Substitution analysis of a nanobody designed against PhnA

The target is the putative alkylphosphonate utilization operon protein PhnA.

Target sequence: MEWAKSGMVDENAPKHVDSNGVELQHGDSVVLIKDLNVKGATFTAKRGTPVRNIRLVHDNHEQIEGKINGQSIVILTQYVKK

Starting nanobody, numbered sequentially along the chain: EVQLVESGGGVVQPGGSLRLSCAASGFTFSEYIMYWYRQAAGIERELIATIDDDGFKVYVDSVKGRFTISRDNSENTMYLQMNSLRAEDTGLYYCARRESEKSPDKYWGQGTLVTVSS

All structures and effects on binding described here are computed predictions, not laboratory measurements.

(1) This mutant changes the binder at I33→H in CDR1, D52→F in CDR2 and K106→D in CDR3. The starting design, which serves as the template, has no reliable placement on the target, so its contacts are unknown. Together the changes are expected to weaken binding. The mutant's placement is also uncertain, and the template is kept.

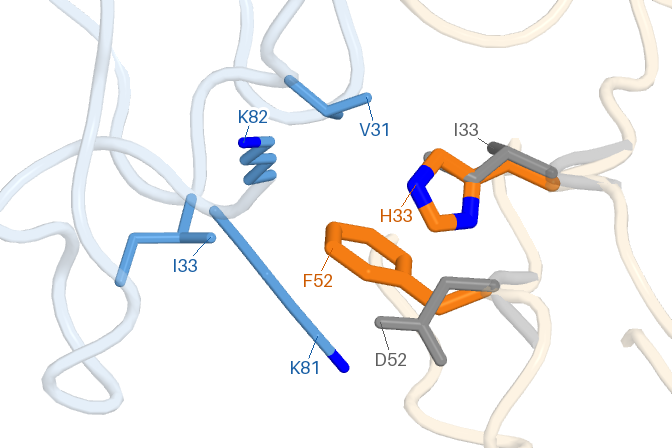
D52→F and I33→H with target V31, I33, K81 and K82, the template overlaid on the mutant's pose (old side chains gray, new orange, target residues blue). These views use one predicted model apiece and draw its polar contacts as dashes; the description keeps to bonds found in a majority of the models.

(2) E99→Y replaces an acidic CDR3 residue, whose partners are unknown, with an aromatic one. Introduced into the template, it produces a predicted loss in binding. No dependable pose emerges to explain why.

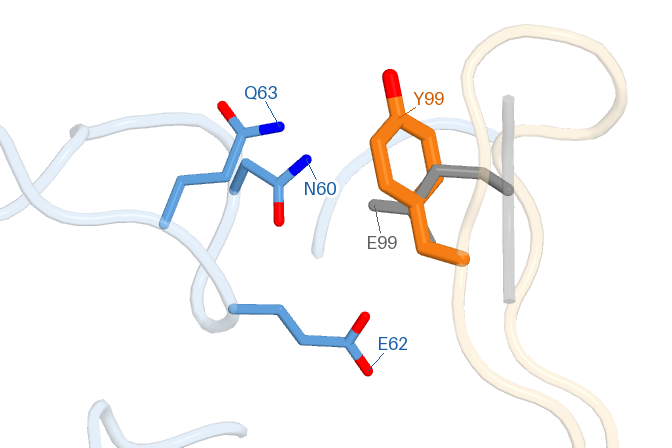
E99→Y with target N60, E62 and Q63.

(3) I33→W enlarges a CDR1 side chain, Y59→R adds a positive charge to CDR2, and R98→G removes one from CDR3. None of the old residues has assignable contacts. Were the binder to take on these changes, the predicted result would be weaker binding. The complex remains unresolved, and their separate effects cannot be told apart.

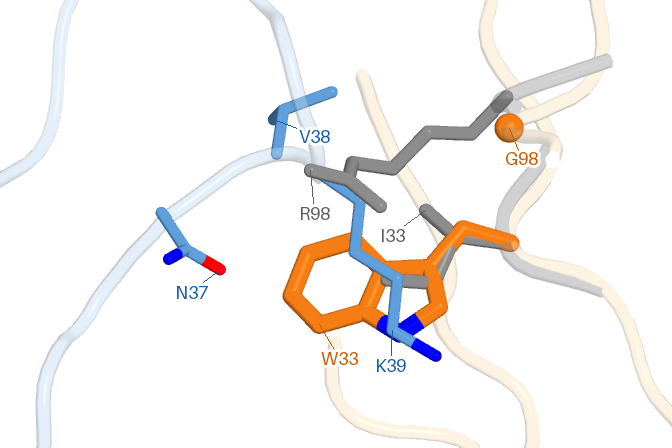
I33→W and R98→G with target N37, V38 and K39, the template overlaid on the mutant's pose.

(4) I33→D puts an acid at a hydrophobic CDR1 position, while R98→S and K106→Y remove positive charges from CDR3. The combination is expected to weaken binding. Contacts cannot be assigned before or after, so the role of the more negative charge is unclear.

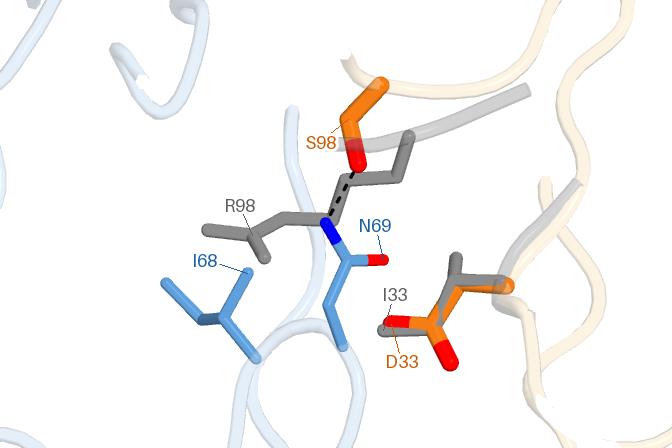
I33→D and R98→S with target I68 and N69, the template overlaid on the mutant's pose.

(5) D52→I and V58→T in CDR2 accompany K106→H in CDR3, again at positions with no known partners. Introduced into the template, they lower predicted binding. The mutant does not settle on a site, and the outcome applies only to the set as a whole.

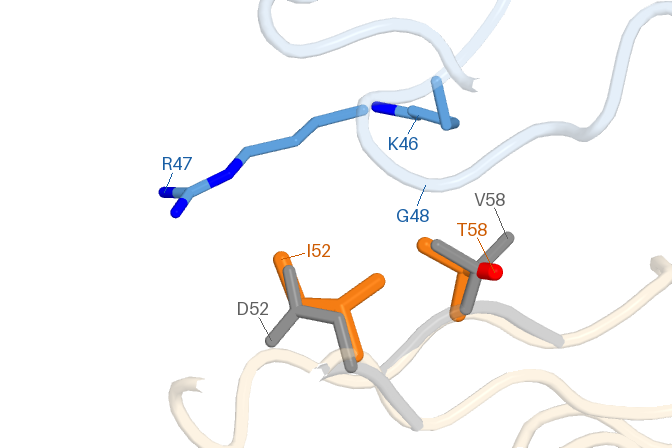
D52→I and V58→T with target K46, R47 and G48, the template overlaid on the mutant's pose.

(6) F56→I removes an aromatic ring from CDR2, while in CDR3 E99→D shortens one acid and E101→Y replaces another. Were the binder to adopt all three, the modelled result would be a loss of binding. Neither design is placed firmly enough to suggest a cause.

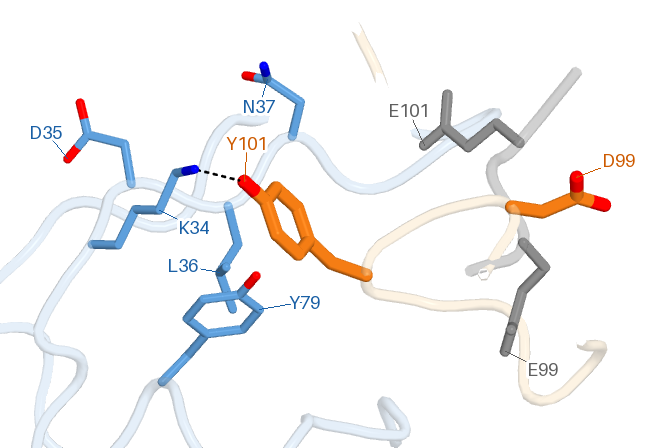
E101→Y and E99→D with target K34, D35, L36, N37 and Y79, the template overlaid on the mutant's pose.

(7) K106→L exchanges a charged CDR3 side chain of unknown contacts for a hydrophobic one. The change is expected to weaken binding. Because it is made alone, it suggests a preference for lysine over leucine here, although no trustworthy pose identifies a partner.

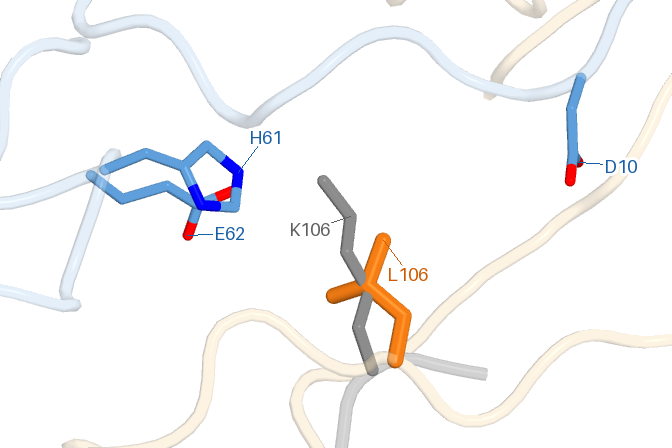
K106→L with target D10, H61 and E62.

(8) F56→Q makes a CDR2 position polar, while in CDR3 R98→K conserves a charge and E99→N removes one. Introduced into the template, these changes produce a computed loss in binding. The interface is undefined both before and after.

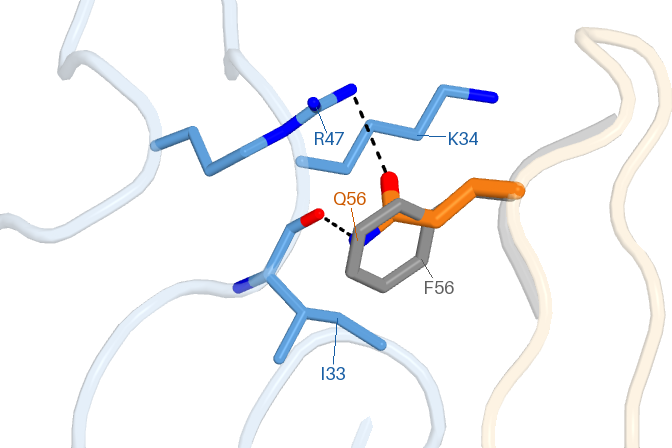
F56→Q with target I33, K34 and R47, the template overlaid on the mutant's pose.

(9) F56→L keeps this CDR2 position hydrophobic but removes the ring, whose partners are undetermined. Were the binder to take on leucine, the predicted result would be weaker binding. Hydrophobicity alone may be insufficient, but the pose is too uncertain to confirm this.

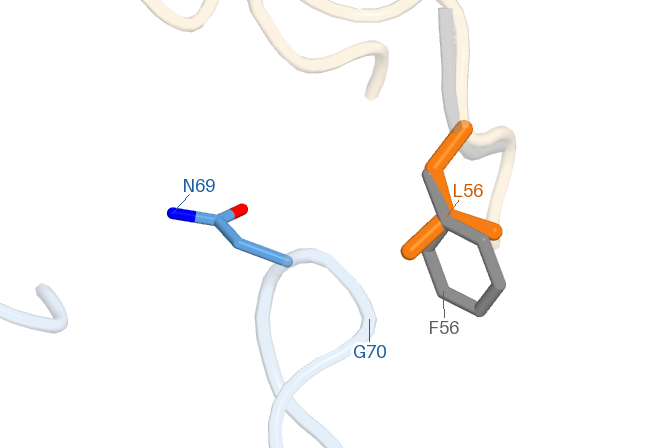
F56→L with target N69 and G70, the template overlaid on the mutant's pose.

(10) F56→Y retains the same ring and adds a hydroxyl. This is expected to weaken binding, again without interpretable contacts. Phenylalanine thus ranks above both of its conservative replacements, and the starting design remains the template.

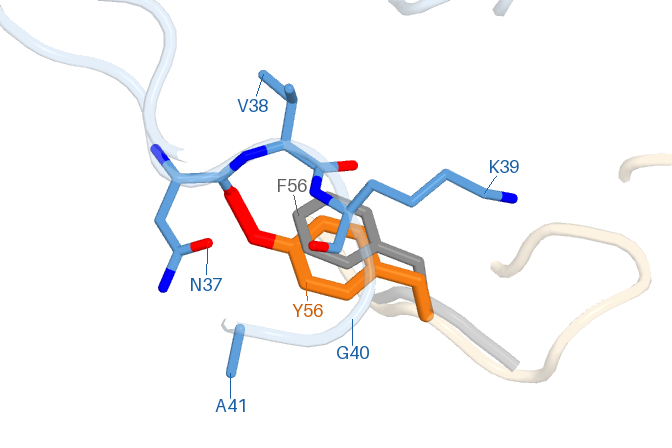
F56→Y with target N37, V38, K39, G40 and A41, the template overlaid on the mutant's pose.

(11) V58→T replaces a methyl group with a hydroxyl at a CDR2 position that has no assignable contacts. Introduced into the template, it produces a large predicted gain in binding. The binder now takes a defined pose, with T58 resting against target S19. Threonine preserves the branched shape of valine and probably suits this polar target loop better. The same change is present in mutant 5, where D52→I, K106→H or both apparently mask its benefit. Mutant 11 becomes the template.

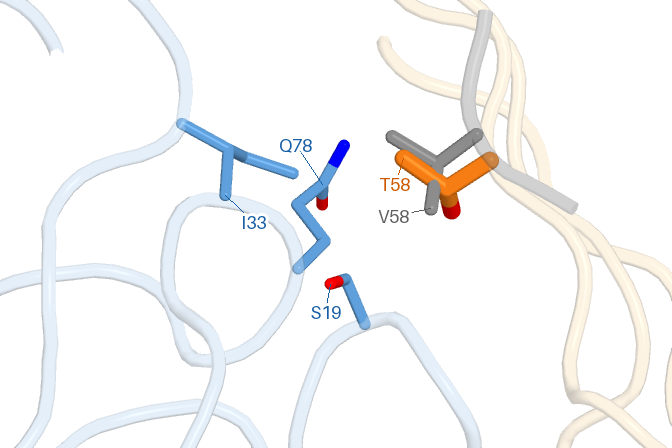
V58→T with target S19, I33 and Q78.

(12) K106→L is now made in the T58 background, where the lysine lies against target E62 and forms a salt bridge with it. Were the binder to adopt this change, the predicted result would be a loss of binding. L106 only grazes target E62 and the pose shifts, with binder Y35, T50 and R98 losing their packing against target E62, Q78 and L76, respectively. Leucine cannot pair with a carboxylate, and the wider losses suggest that the salt bridge helps orient the binder. The outcome agrees with mutant 7, and K106 is retained.

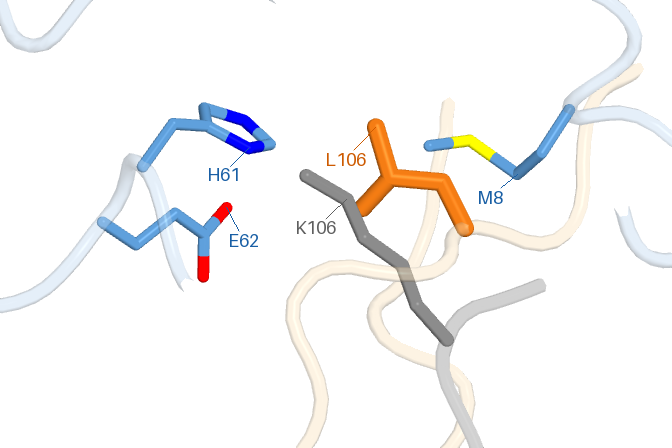
K106→L with target M8, H61 and E62.

(13) This mutant combines Y35→Q in CDR1, F56→S in CDR2 and R98→Y in CDR3. In the template, Y35 contacts target E62 and hydrogen-bonds to target Q78, while F56 lies against target I33, K34 and Y79. R98 forms a salt bridge with target E62 and touches target L76. The changes are expected to weaken binding greatly, and no reliable pose survives. Removing aromatic packing and a charge pair at once is a plausible cause, although no single change can be blamed.

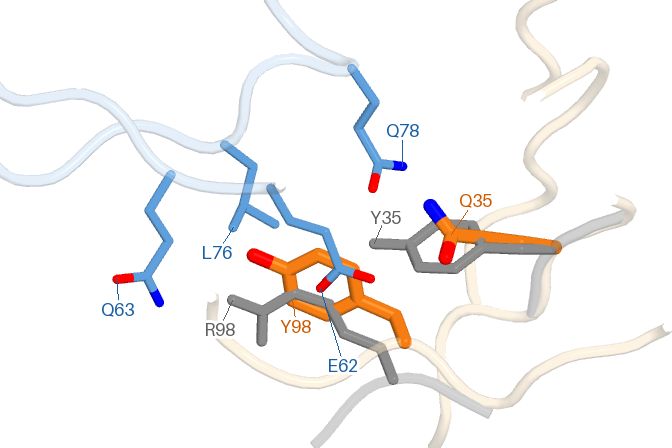
R98→Y and Y35→Q with target E62, Q63, L76 and Q78, the mutant overlaid on the template's pose.

(14) T50→M and T58→R in CDR2 are combined with E101→T in CDR3. Beforehand, T50 touches target Q78, T58 touches target S19, and E101 forms a salt bridge with target K39. Introduced into the template, the changes produce a predicted gain in binding. M50 lies against target Q78, and T101 makes a backbone hydrogen bond to target Q63. R58 hydrogen-bonds to target N20 and the backbone of target S19, and also contacts target I33. The pose shifts, bringing binder D54 against target K34 and binder P104 against target N60 and H61. Binder Y35 loses its contacts with target E62 and Q78, and binder V60 leaves target N20. The new contacts presumably outweigh those lost, but this comparison cannot apportion the credit. All three changes enter the template.

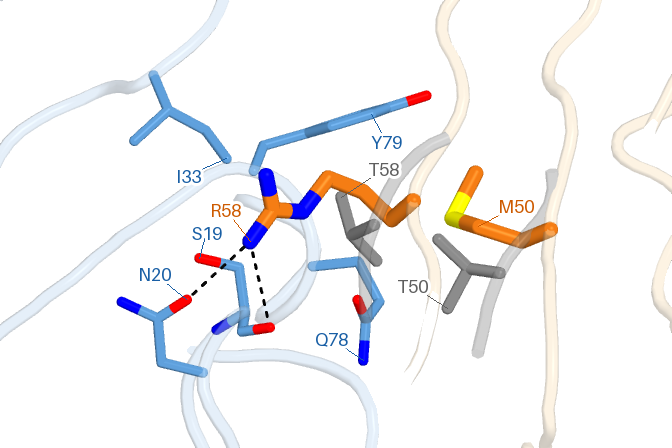
T58→R and T50→M with target S19, N20, I33, Q78 and Y79.

(15) M50→T restores threonine where methionine lies against target Q78. Were the binder to take on this reversion, the modelled result would be a large loss of binding. The mutant can no longer be placed with confidence. Threonine is compatible with the pose of mutant 11, but alongside R58 and T101 the longer, more flexible methionine appears necessary, perhaps to reach target Q78 in the shifted pose. M50 stays.

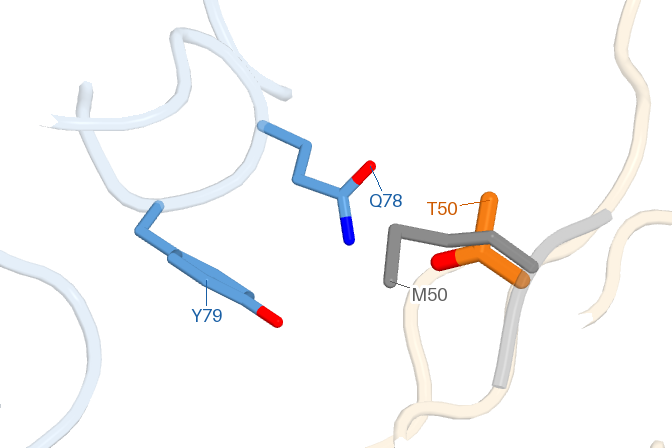
M50→T with target Q78 and Y79.

(16) R58→T restores threonine where arginine hydrogen-bonds to target S19 and N20 and touches target I33. The reversion is expected to strengthen binding. T58 sits against target S19 and hydrogen-bonds to target Q78. Binder D54 loses its packing against target K34, but the binder framework gains contacts: L47 meets target Q78, V60 meets target N20, and D61 forms a backbone-to-backbone hydrogen bond with that asparagine. The compact side chain probably lets the framework approach more closely. The gain in mutant 14 therefore seems to owe more to M50, T101 or both than to R58. Mutant 16 becomes the template.

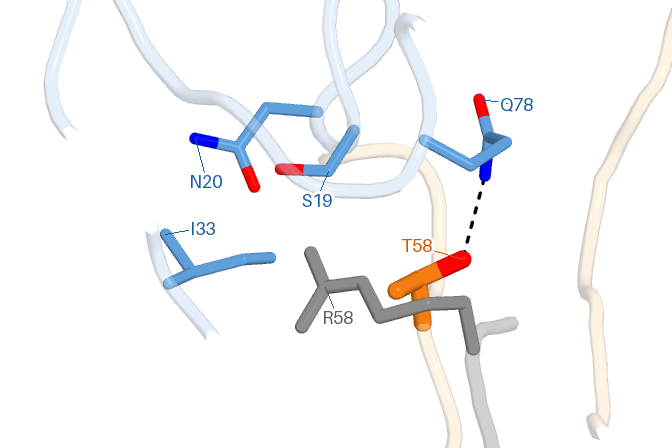
R58→T with target S19, N20, I33 and Q78.

(17) M50→S puts a small polar residue in place of the methionine that contacts target Q78. Introduced into the template, it produces a large predicted loss in binding. S50 scarcely reaches target Q78, which also loses its packing with binder L47 and its hydrogen bond with binder T58. Binder Y35 regains a hydrogen bond to the glutamine, evidently without compensating. Together with mutant 15, this suggests that the length and nonpolar bulk of methionine support the contacts around target Q78. M50 is retained.

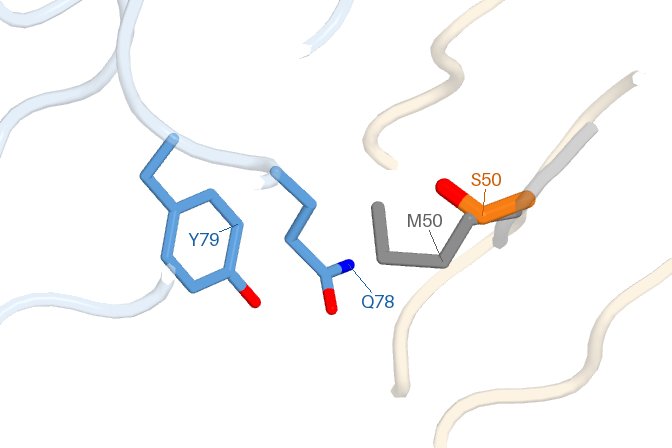
M50→S with target Q78 and Y79.

(18) T58→L places a larger, nonpolar side chain where threonine touches target S19 and hydrogen-bonds to target Q78. Were the binder to adopt it, the computed result would be much weaker binding. L58 rests against target I33 and Q78, but its side chain cannot hydrogen-bond, and the framework contacts of L47, V60 and D61 gained in mutant 16 disappear. Those contacts are also absent with arginine, which points to excess size, while the poor showing of valine suggests that the hydroxyl matters too. T58 stays.

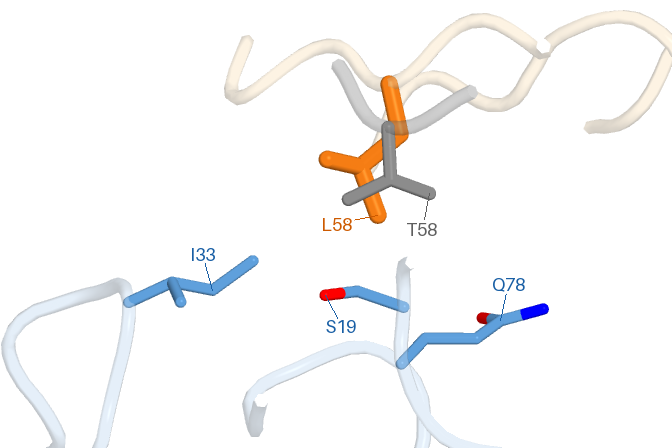
T58→L with target S19, I33 and Q78.

(19) E31→D in CDR1 accompanies R98→E and P104→S in CDR3. E31 has no consistent target contact, R98 lies against target L76, and P104 against target N60, H61 and E62. The changes are expected to weaken binding greatly, and the pose becomes indeterminate. An acid at position 98 may be repelled by target E62, and serine may lack the packing and rigidity that proline supplies, but neither effect is isolated. The template is unchanged.

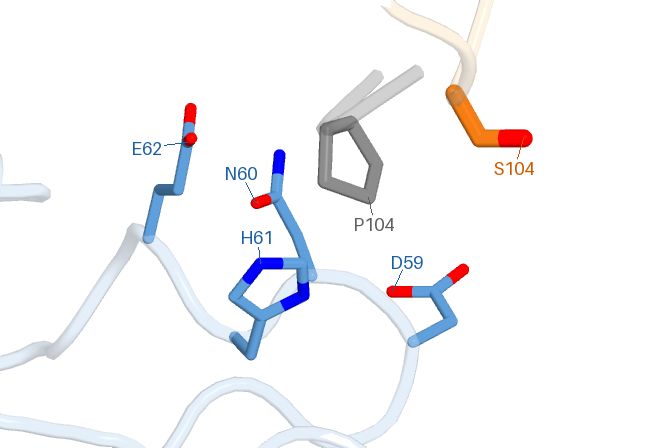
P104→S with target D59, N60, H61 and E62, the mutant overlaid on the template's pose.

The best design of the series is mutant 16, which differs from the start by T50→M, V58→T and E101→T. Its predicted binding is far better than that of the start, and its interface is modelled with moderate confidence.

Final sequence: EVQLVESGGGVVQPGGSLRLSCAASGFTFSEYIMYWYRQAAGIERELIAMIDDDGFKTYVDSVKGRFTISRDNSENTMYLQMNSLRAEDTGLYYCARRESTKSPDKYWGQGTLVTVSS

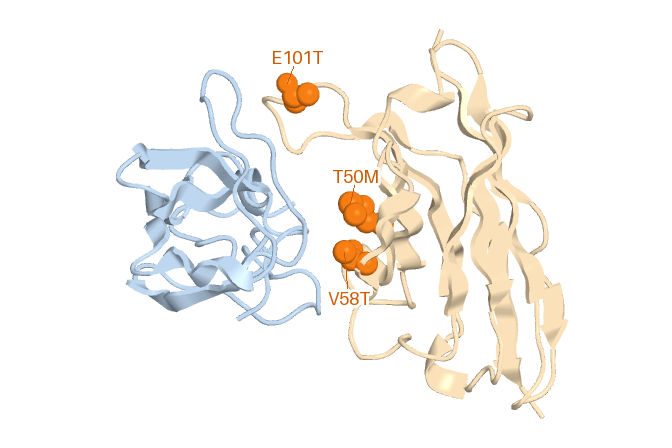
The whole final complex, with the target pale blue, the binder pale orange and the side chains that differ from the start shown as orange spheres.

The predictions favor a binder that meets a largely polar, loop-rich face of PhnA with CDR2, CDR3 and the adjoining framework. The clearest preferences are for a long, nonpolar methionine at position 50 against target Q78, a small hydroxyl-bearing threonine at 58 beside target S19 and Q78, and a positively charged lysine at 106 opposite target E62. Phenylalanine at 56 covers target I33, K34 and Y79, although its single replacements are compared only in the starting background.

Other positions contribute in the final model without having been varied alone. The binder acids D52 and D54 pair with target K34, and D52 also hydrogen-bonds to target Y79. Binder R98 contacts target L76, and binder P104 fits against the target loop from N60 to E62. In the framework, E44 meets target N12, L47 meets target Q78, and V60, D61 and K64 gather around target N20. The separate value of T101 is unknown. The predictions disfavor short polar residues at 50, bulky or purely hydrophobic residues at 58, leucine or tyrosine at 56, and a hydrophobic replacement for the charge at 106.